Scientist: The target is a DUF3617 family protein from Bradyrhizobium: MKSGRFFLTCALVAGGASNVGAAPAKVSGSTALALAGVIAPLSPDLSGAEKKAVAMLFAANSDIPYKKTIVVTADRIVCRTGNVDITMRNCEVTFGKTVKTVNGSTANEIFATEVLAGIPADGAAGSNFESLTRLSCTIDPNAIRQKDGSGADCTFQPGN

The starting minibinder is: DSKKLGKIIFIIAIILDLADNPEDRKDDEEIAKELLKIVEQIVKELEKEGASGVSSYKRAVKLLKRIIRYLKKKSQ

The two are predicted to dock like this:
Amino acid sequence: MKSGRFFLTCALVAGGASNVGAAPAKVSGSTALALAGVIAPLSPDLSGAEKKAVAMLFAANSDIPYKKTIVVTADRIVCRTGNVDITMRNCEVTFGKTVKTVNGSTANEIFATEVLAGIPADGAAGSNFESLTRLSCTIDPNAIRQKDGSGADCTFQPGN
Amino acid sequence: DSKKLGKIIFIIAIILDLADNPEDRKDDEEIAKELLKIVEQIVKELEKEGASGVSSYKRAVKLLKRIIRYLKKKSQ
Repeated sequence: MKSGRFFLTCALVAGGASNVGAAPAKVSGSTALALAGVIAPLSPDLSGAEKKAVAMLFAANSDIPYKKTIVVTADRIVCRTGNVDITMRNCEVTFGKTVKTVNGSTANEIFATEVLAGIPADGAAGSNFESLTRLSCTIDPNAIRQKDGSGADCTFQPGN
Repeated sequence: DSKKLGKIIFIIAIILDLADNPEDRKDDEEIAKELLKIVEQIVKELEKEGASGVSSYKRAVKLLKRIIRYLKKKSQ
């Protein structure tokens, strides 16, 4: 009956020592909303209405028409650094079988958001790095408070 | 404040994209000088508000200071 503990890294740890025995990381509030906000436009799993709602909330609107809980997921984010180790040439975001590649300011927006959320996002210039896996963000439009971003929560496995 | 955080992220993203110019343009020094003014002002504002210990603002300041060092090098 304890299969409901599958947030548990126990099964994953038993499957492989390299699966980093660490618990998933969590962010909440404004940084969680930002992380969801930069990923949601890329998701093939969200409806147009859900994408619009996340965009409105990320733009700091409140009392938006969309009232249902929104779940934004991504399986992994891999970025490639540019000419210097603090710029991103591109990022690839994986959603199951779908990979979305972004570049330019969009890739740097993902990078900046990850850094502000405390996600390790380092690499040598011109290298690839995996910043996170198993991203899951929950946004409750009814609970969002723009002063502190309450109502948004994300969990993920840090990369690197 | 979610609105402020979103603006900071957006500005950082633009600055990083502009800084990652693979071609060495003649106006890169002037662009770096103008960006440096903008970034330094943002750091000053965040340090005033970051006195409250907001972790994301502290991390933003740290990243922005790395950008400042890079821009100073490009503006020489």

Colleague: Every structure and binding outcome here comes from computation, not measurement.

Scientist: The first candidate is V39A/L63F. Binder V39, in helix 2, has no steady target contact; L63, in helix 3, touches target V115. Is the prediction better, worse or a tie?

Colleague: A tie. F63 also reaches target I86 and F111, but binder L16 loses F111, so the ring may just trade one contact for another. Only improvements carry forward, so the start remains the parent sequence.

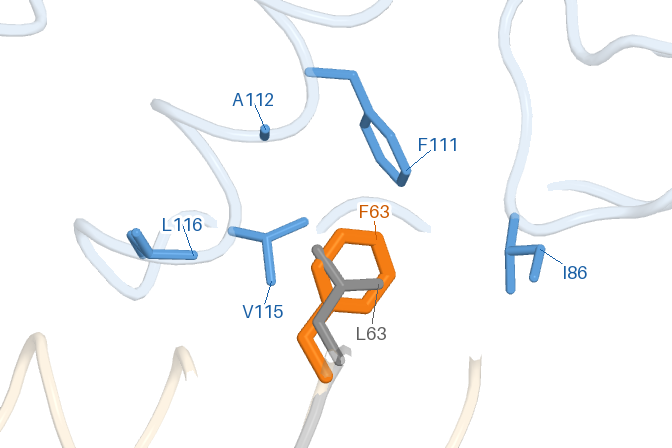
L63F beside target I86, F111 and V115, with old side chains gray, new ones orange and target residues blue. These views use one predicted model apiece and draw its polar contacts as dashes; only those that persist from model to model count as bonds in the text.

Scientist: In helix 3, S56 grazes target T31 and L116, while R59 lies against V115, L116 and G118, hydrogen-bonding to the backbone of the first two. Is binding lost with S56E/R59G?

Colleague: Yes, predicted binding falls steeply, and no reliable complex emerges. Glycine discards arginine's packing and hydrogen bonds and can loosen a helix, a plausible cause, though the edits aren't separated.

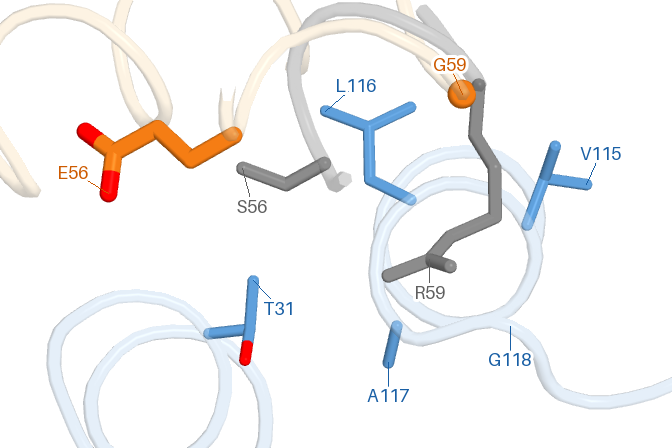
S56E/R59G, overlaid on the parent's pose, near target T31, V115 and L116.

Scientist: L16, in helix 1, nestles against target I86, T87, N108 and F111; binder D28 makes no lasting contact. Is L16Q/D28E an improvement?

Colleague: No, a large predicted regression, with the docking uncertain. A polar amide probably suits that partly hydrophobic patch less well than leucine.

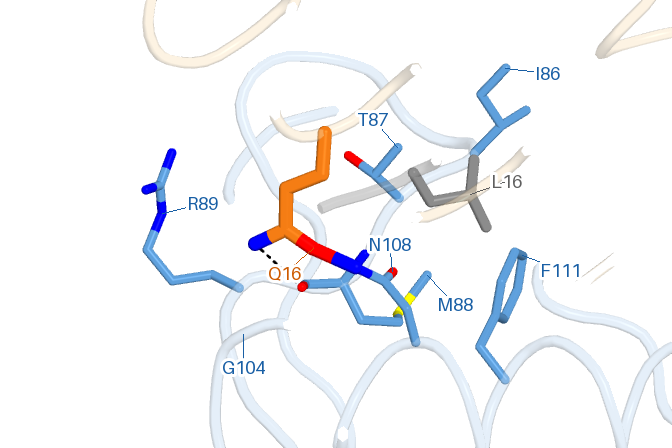
L16Q near target I86, T87, N108 and F111.

Scientist: L5, early in helix 1, touches target S30 and T31, and S56 brushes T31 and L116. Is L5P/S56D likely to gain or lose affinity?

Colleague: Likely to lose a great deal; the prediction finds no convincing placement. Proline lacks the backbone NH for helical hydrogen bonding and may distort helix 1, though aspartate could contribute.

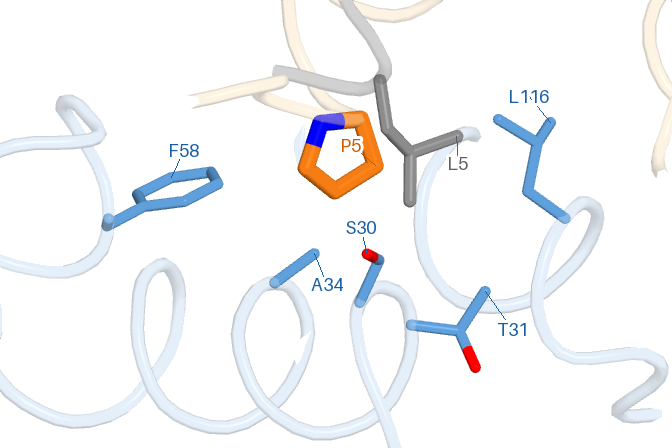
L5P, superimposed on the parent's pose, near target S30 and T31.

Scientist: S56P/A60L changes that same serine and binder A60, which rests on target L116. A weaker or stronger partner?

Colleague: Weaker, the prediction suggests. Both new residues touch L116, but binder D1 and S2 lose their hydrogen bonds to the backbone of target K147 and Q146. Proline or the added bulk may nudge the binder out of position.

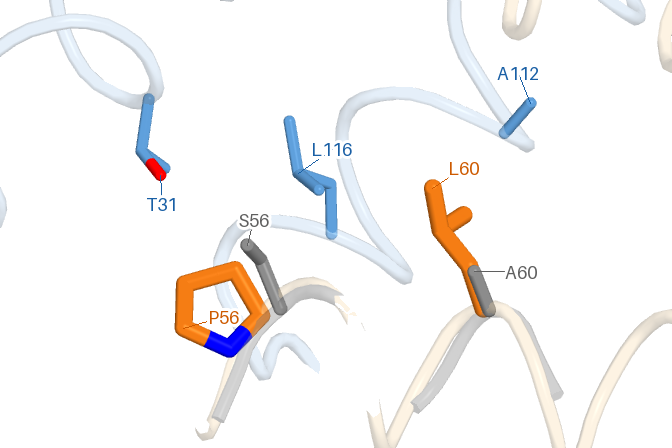
S56P/A60L around target T31 and L116.

Scientist: Binder S2 hydrogen-bonds to target S30 and Q146, and R59 to the V115 and L116 backbone. Does S2A/R59K cost us anything?

Colleague: Yes, much of the predicted binding. A2 only skims the target; K59 touches L116 and G118 without those hydrogen bonds. Positive charge alone may not replace arginine's branched donor group, but losing serine's hydroxyl could matter too.

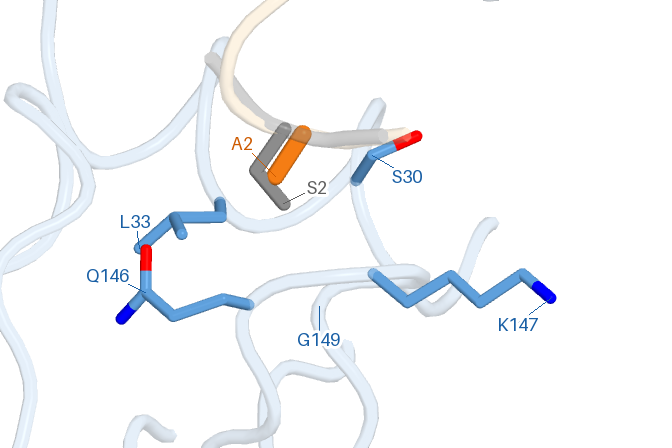
S2A near target S30, L33, Q146 and K147.

Scientist: In helix 1, I14 has no stable target contact and A19 just reaches target T87. How would you tag I14K/A19I: better, worse or tie?

Colleague: Better, as predicted, so it becomes the parent sequence. K14 meets target S105, and I19 lies against V84 and T87. Isoleucine may fill space alanine leaves open, while lysine suits a polar edge; neither earns the credit alone.

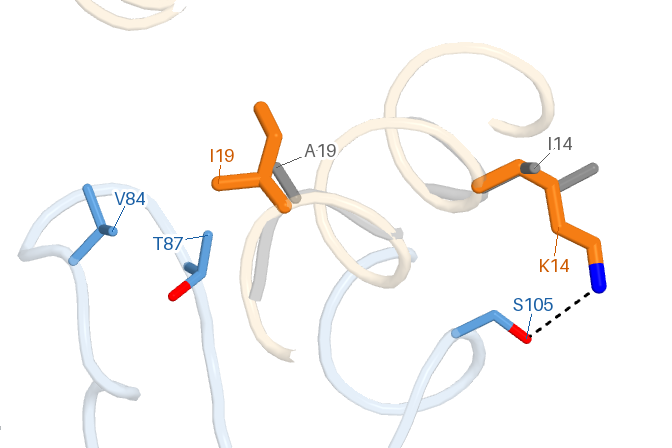
I14K/A19I beside target V84, T87 and S105.

Scientist: Also in helix 1, A13 sits against target N108 and E109. D20 touches G82 and hydrogen-bonds to T87 and the N83 backbone. Is binding lost with A13L/D20Y?

Colleague: Yes, predicted binding drops sharply, leaving no dependable arrangement. Leucine may crowd a snug spot, and tyrosine probably cannot reproduce aspartate's short-range hydrogen bonds.

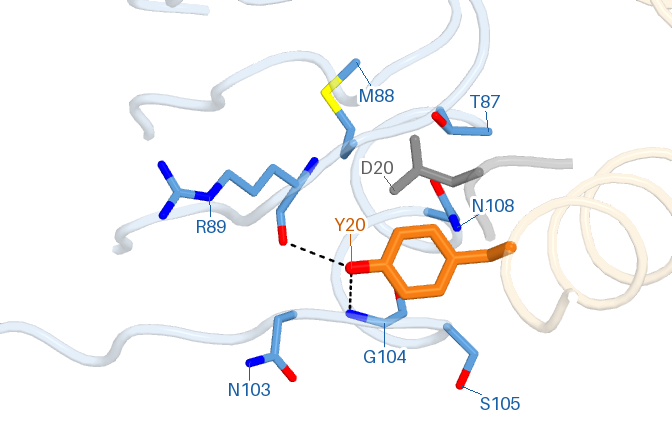
D20Y near target T87, R89 and N108.

Scientist: D20S/I67Y replaces that hydrogen-bonding aspartate and helix 3's I67, which touches target I86. Does it improve binding?

Colleague: No, it is predicted to be far worse, with no trustworthy complex. Serine lacks aspartate's reach and charge, and tyrosine may be too large beside I86.

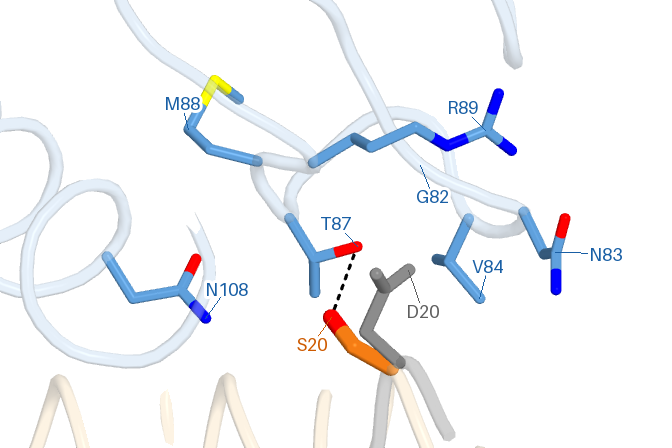
D20S near target N83, T87 and R89.

Scientist: Binder A60 and I67 lean on target L116 and I86, respectively. Should A60E/I67R gain or lose affinity?

Colleague: It is expected to lose heavily, and its position is unresolved. Both edits put charges against hydrophobic side chains, probably giving up water without compensation.

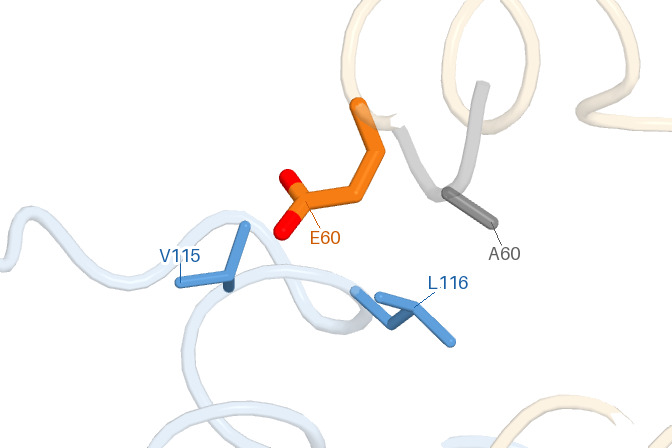
A60E, placed on the parent's pose, near target V115 and L116.

Scientist: Here binder S2 shares a backbone hydrogen bond with target Q146, and L16 contacts I86, T87, N108 and F111. Is S2A/L16V weaker or stronger?

Colleague: Much weaker, it appears from the prediction. A2 loses that bond, and V16 keeps only T87 and N108. Valine seems too short to reach the hydrophobic pair, though either edit could hurt.

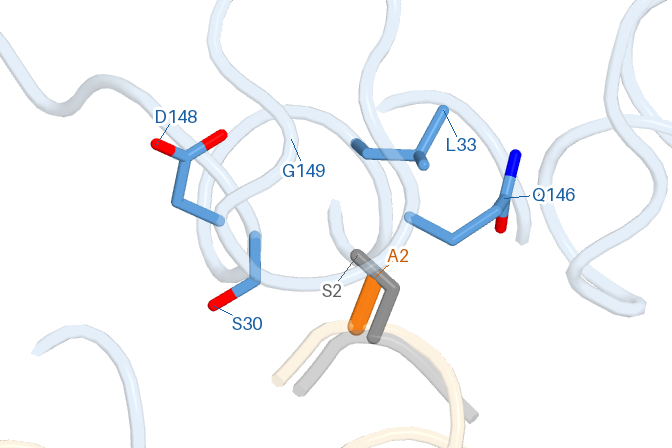
S2A near target S30, L33 and Q146.

Scientist: L16E/R59Q changes the same leucine and R59, now spanning target V115 through G118 and hydrogen-bonding to the L116 backbone. Any cost?

Colleague: Yes, a large predicted loss, and the binder shifts. E16 misses target I86 and F111, Q59 only brushes its patch, and binder D1 and L5 lose contacts. A carboxylate probably fits leucine's place poorly, and glutamine is shorter than arginine.

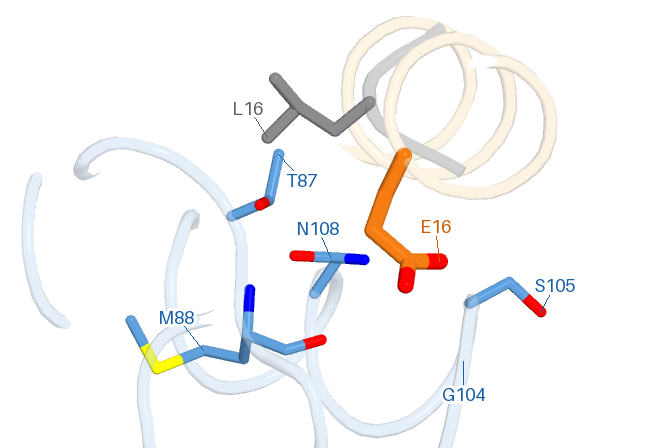
L16E near target T87 and N108, with the parent overlaid on the new pose.

Scientist: R59I/L63M replaces that arginine and the leucine touching target V115. Better, worse or tie?

Colleague: Far worse in the prediction. M63 adds target F111 and binder S56 gains a hydrogen bond to T31, but I59 retains only V115, and binder D1 and L5 again lose contacts. Isoleucine's side chain cannot hydrogen-bond to the target backbone, which may outweigh those gains.

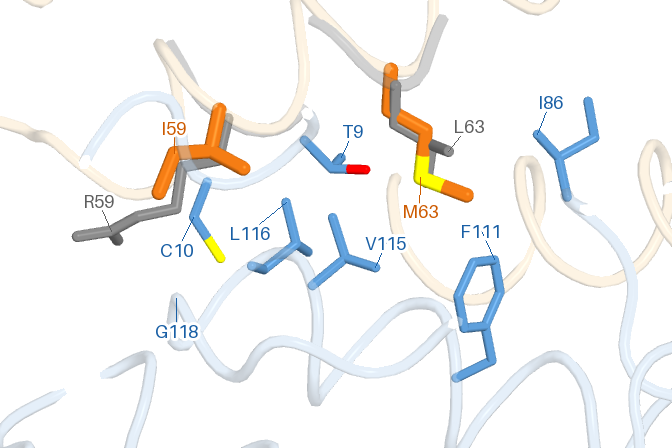
R59I/L63M near target F111, V115 and L116.

Scientist: D20 bonds to target N83 and T87, and R59 to L116. Is binding lost with D20S/R59M?

Colleague: Yes, the predicted decline is severe. S20 hardly meets the target, and M59 touches L116 and G118 without a hydrogen bond. A new salt bridge from binder R66 to target D122 apparently cannot compensate for losing both polar anchors.

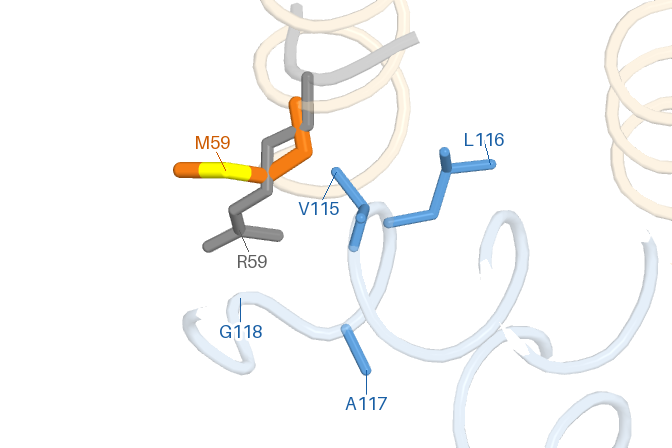
R59M beside target V115, L116 and G118.

Scientist: In helix 1, I12 touches target A112, and D17 touches G104 and S105. Is I12W/D17H an improvement?

Colleague: No, a major predicted regression. W12 spreads onto target V115 and L116, while H17 keeps only S105. Binder R59 loses V115 and its hydrogen bond to L116, and D1 its bond to K147. Tryptophan may be intruding on arginine's space.

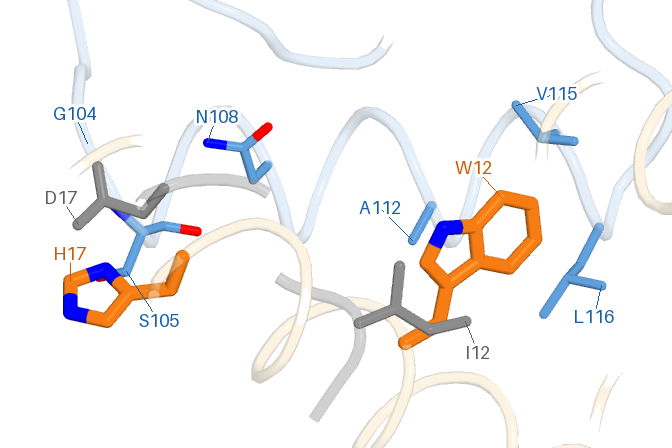
I12W/D17H near target S105, A112, V115 and L116.

Scientist: G6, in helix 1, scarcely reaches target F58, and S56 grazes T31 and L116. Is G6F/S56E likely to gain or lose affinity?

Colleague: Likely to gain, so it becomes the parent sequence. F6 settles against target L33, A34, F58 and A60, apparently filling a hydrophobic hollow, and E56 hydrogen-bonds to T31, although binder L5 loses that neighbor. The contributions aren't separable, but E56 is evidently tolerated here, which points to R59G in the earlier S56E/R59G loss.

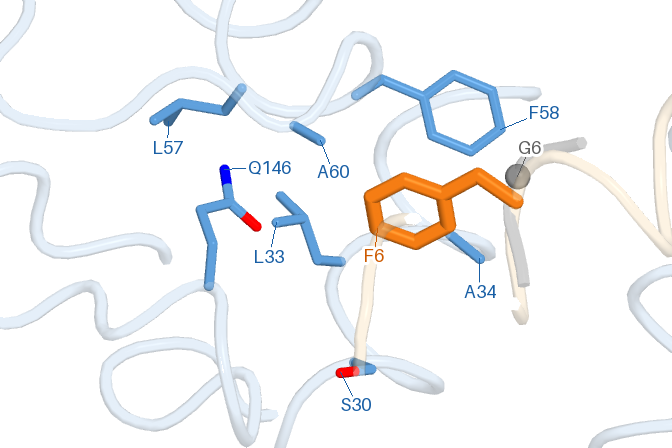
G6F against target L33, A34, F58 and A60.

Scientist: Which design is best overall?

Colleague: That one, carrying G6F/I14K/A19I/S56E. It is predicted to bind far better than the start, with a confidently modelled interface: DSKKLFKIIFIIAKILDLIDNPEDRKDDEEIAKELLKIVEQIVKELEKEGASGVSEYKRAVKLLKRIIRYLKKKSQ

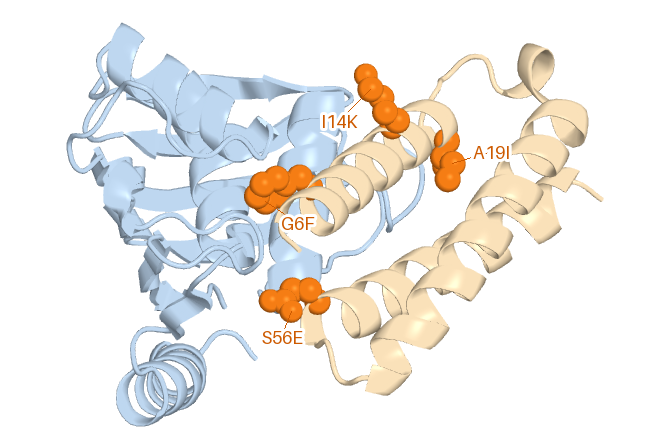
The final complex, target pale blue and binder pale orange, with side chains changed from the start as orange spheres.

Scientist: What does this target want from a binder?

Colleague: The predictions favor hydrophobic packing from helices 1 and 3, held by polar anchors. Keep binder L16 against target I86 and F111, R59 bonded to the V115 and L116 backbone, and D20 bonded to N83 and T87, with its salt bridge to R89. Binder D1 and S2 appear to secure the N-terminus at target K147 and Q146.

They also favor filling gaps at the edges: an aromatic at binder position 6 and isoleucine at 19, accompanied by E56 and K14. Position 63 seems to accept leucine or phenylalanine. They disfavor helical prolines, charges at 16, 60 and 67, and extra bulk at 12, 13 and 60. Since every edit comes paired, these individual preferences remain inferences.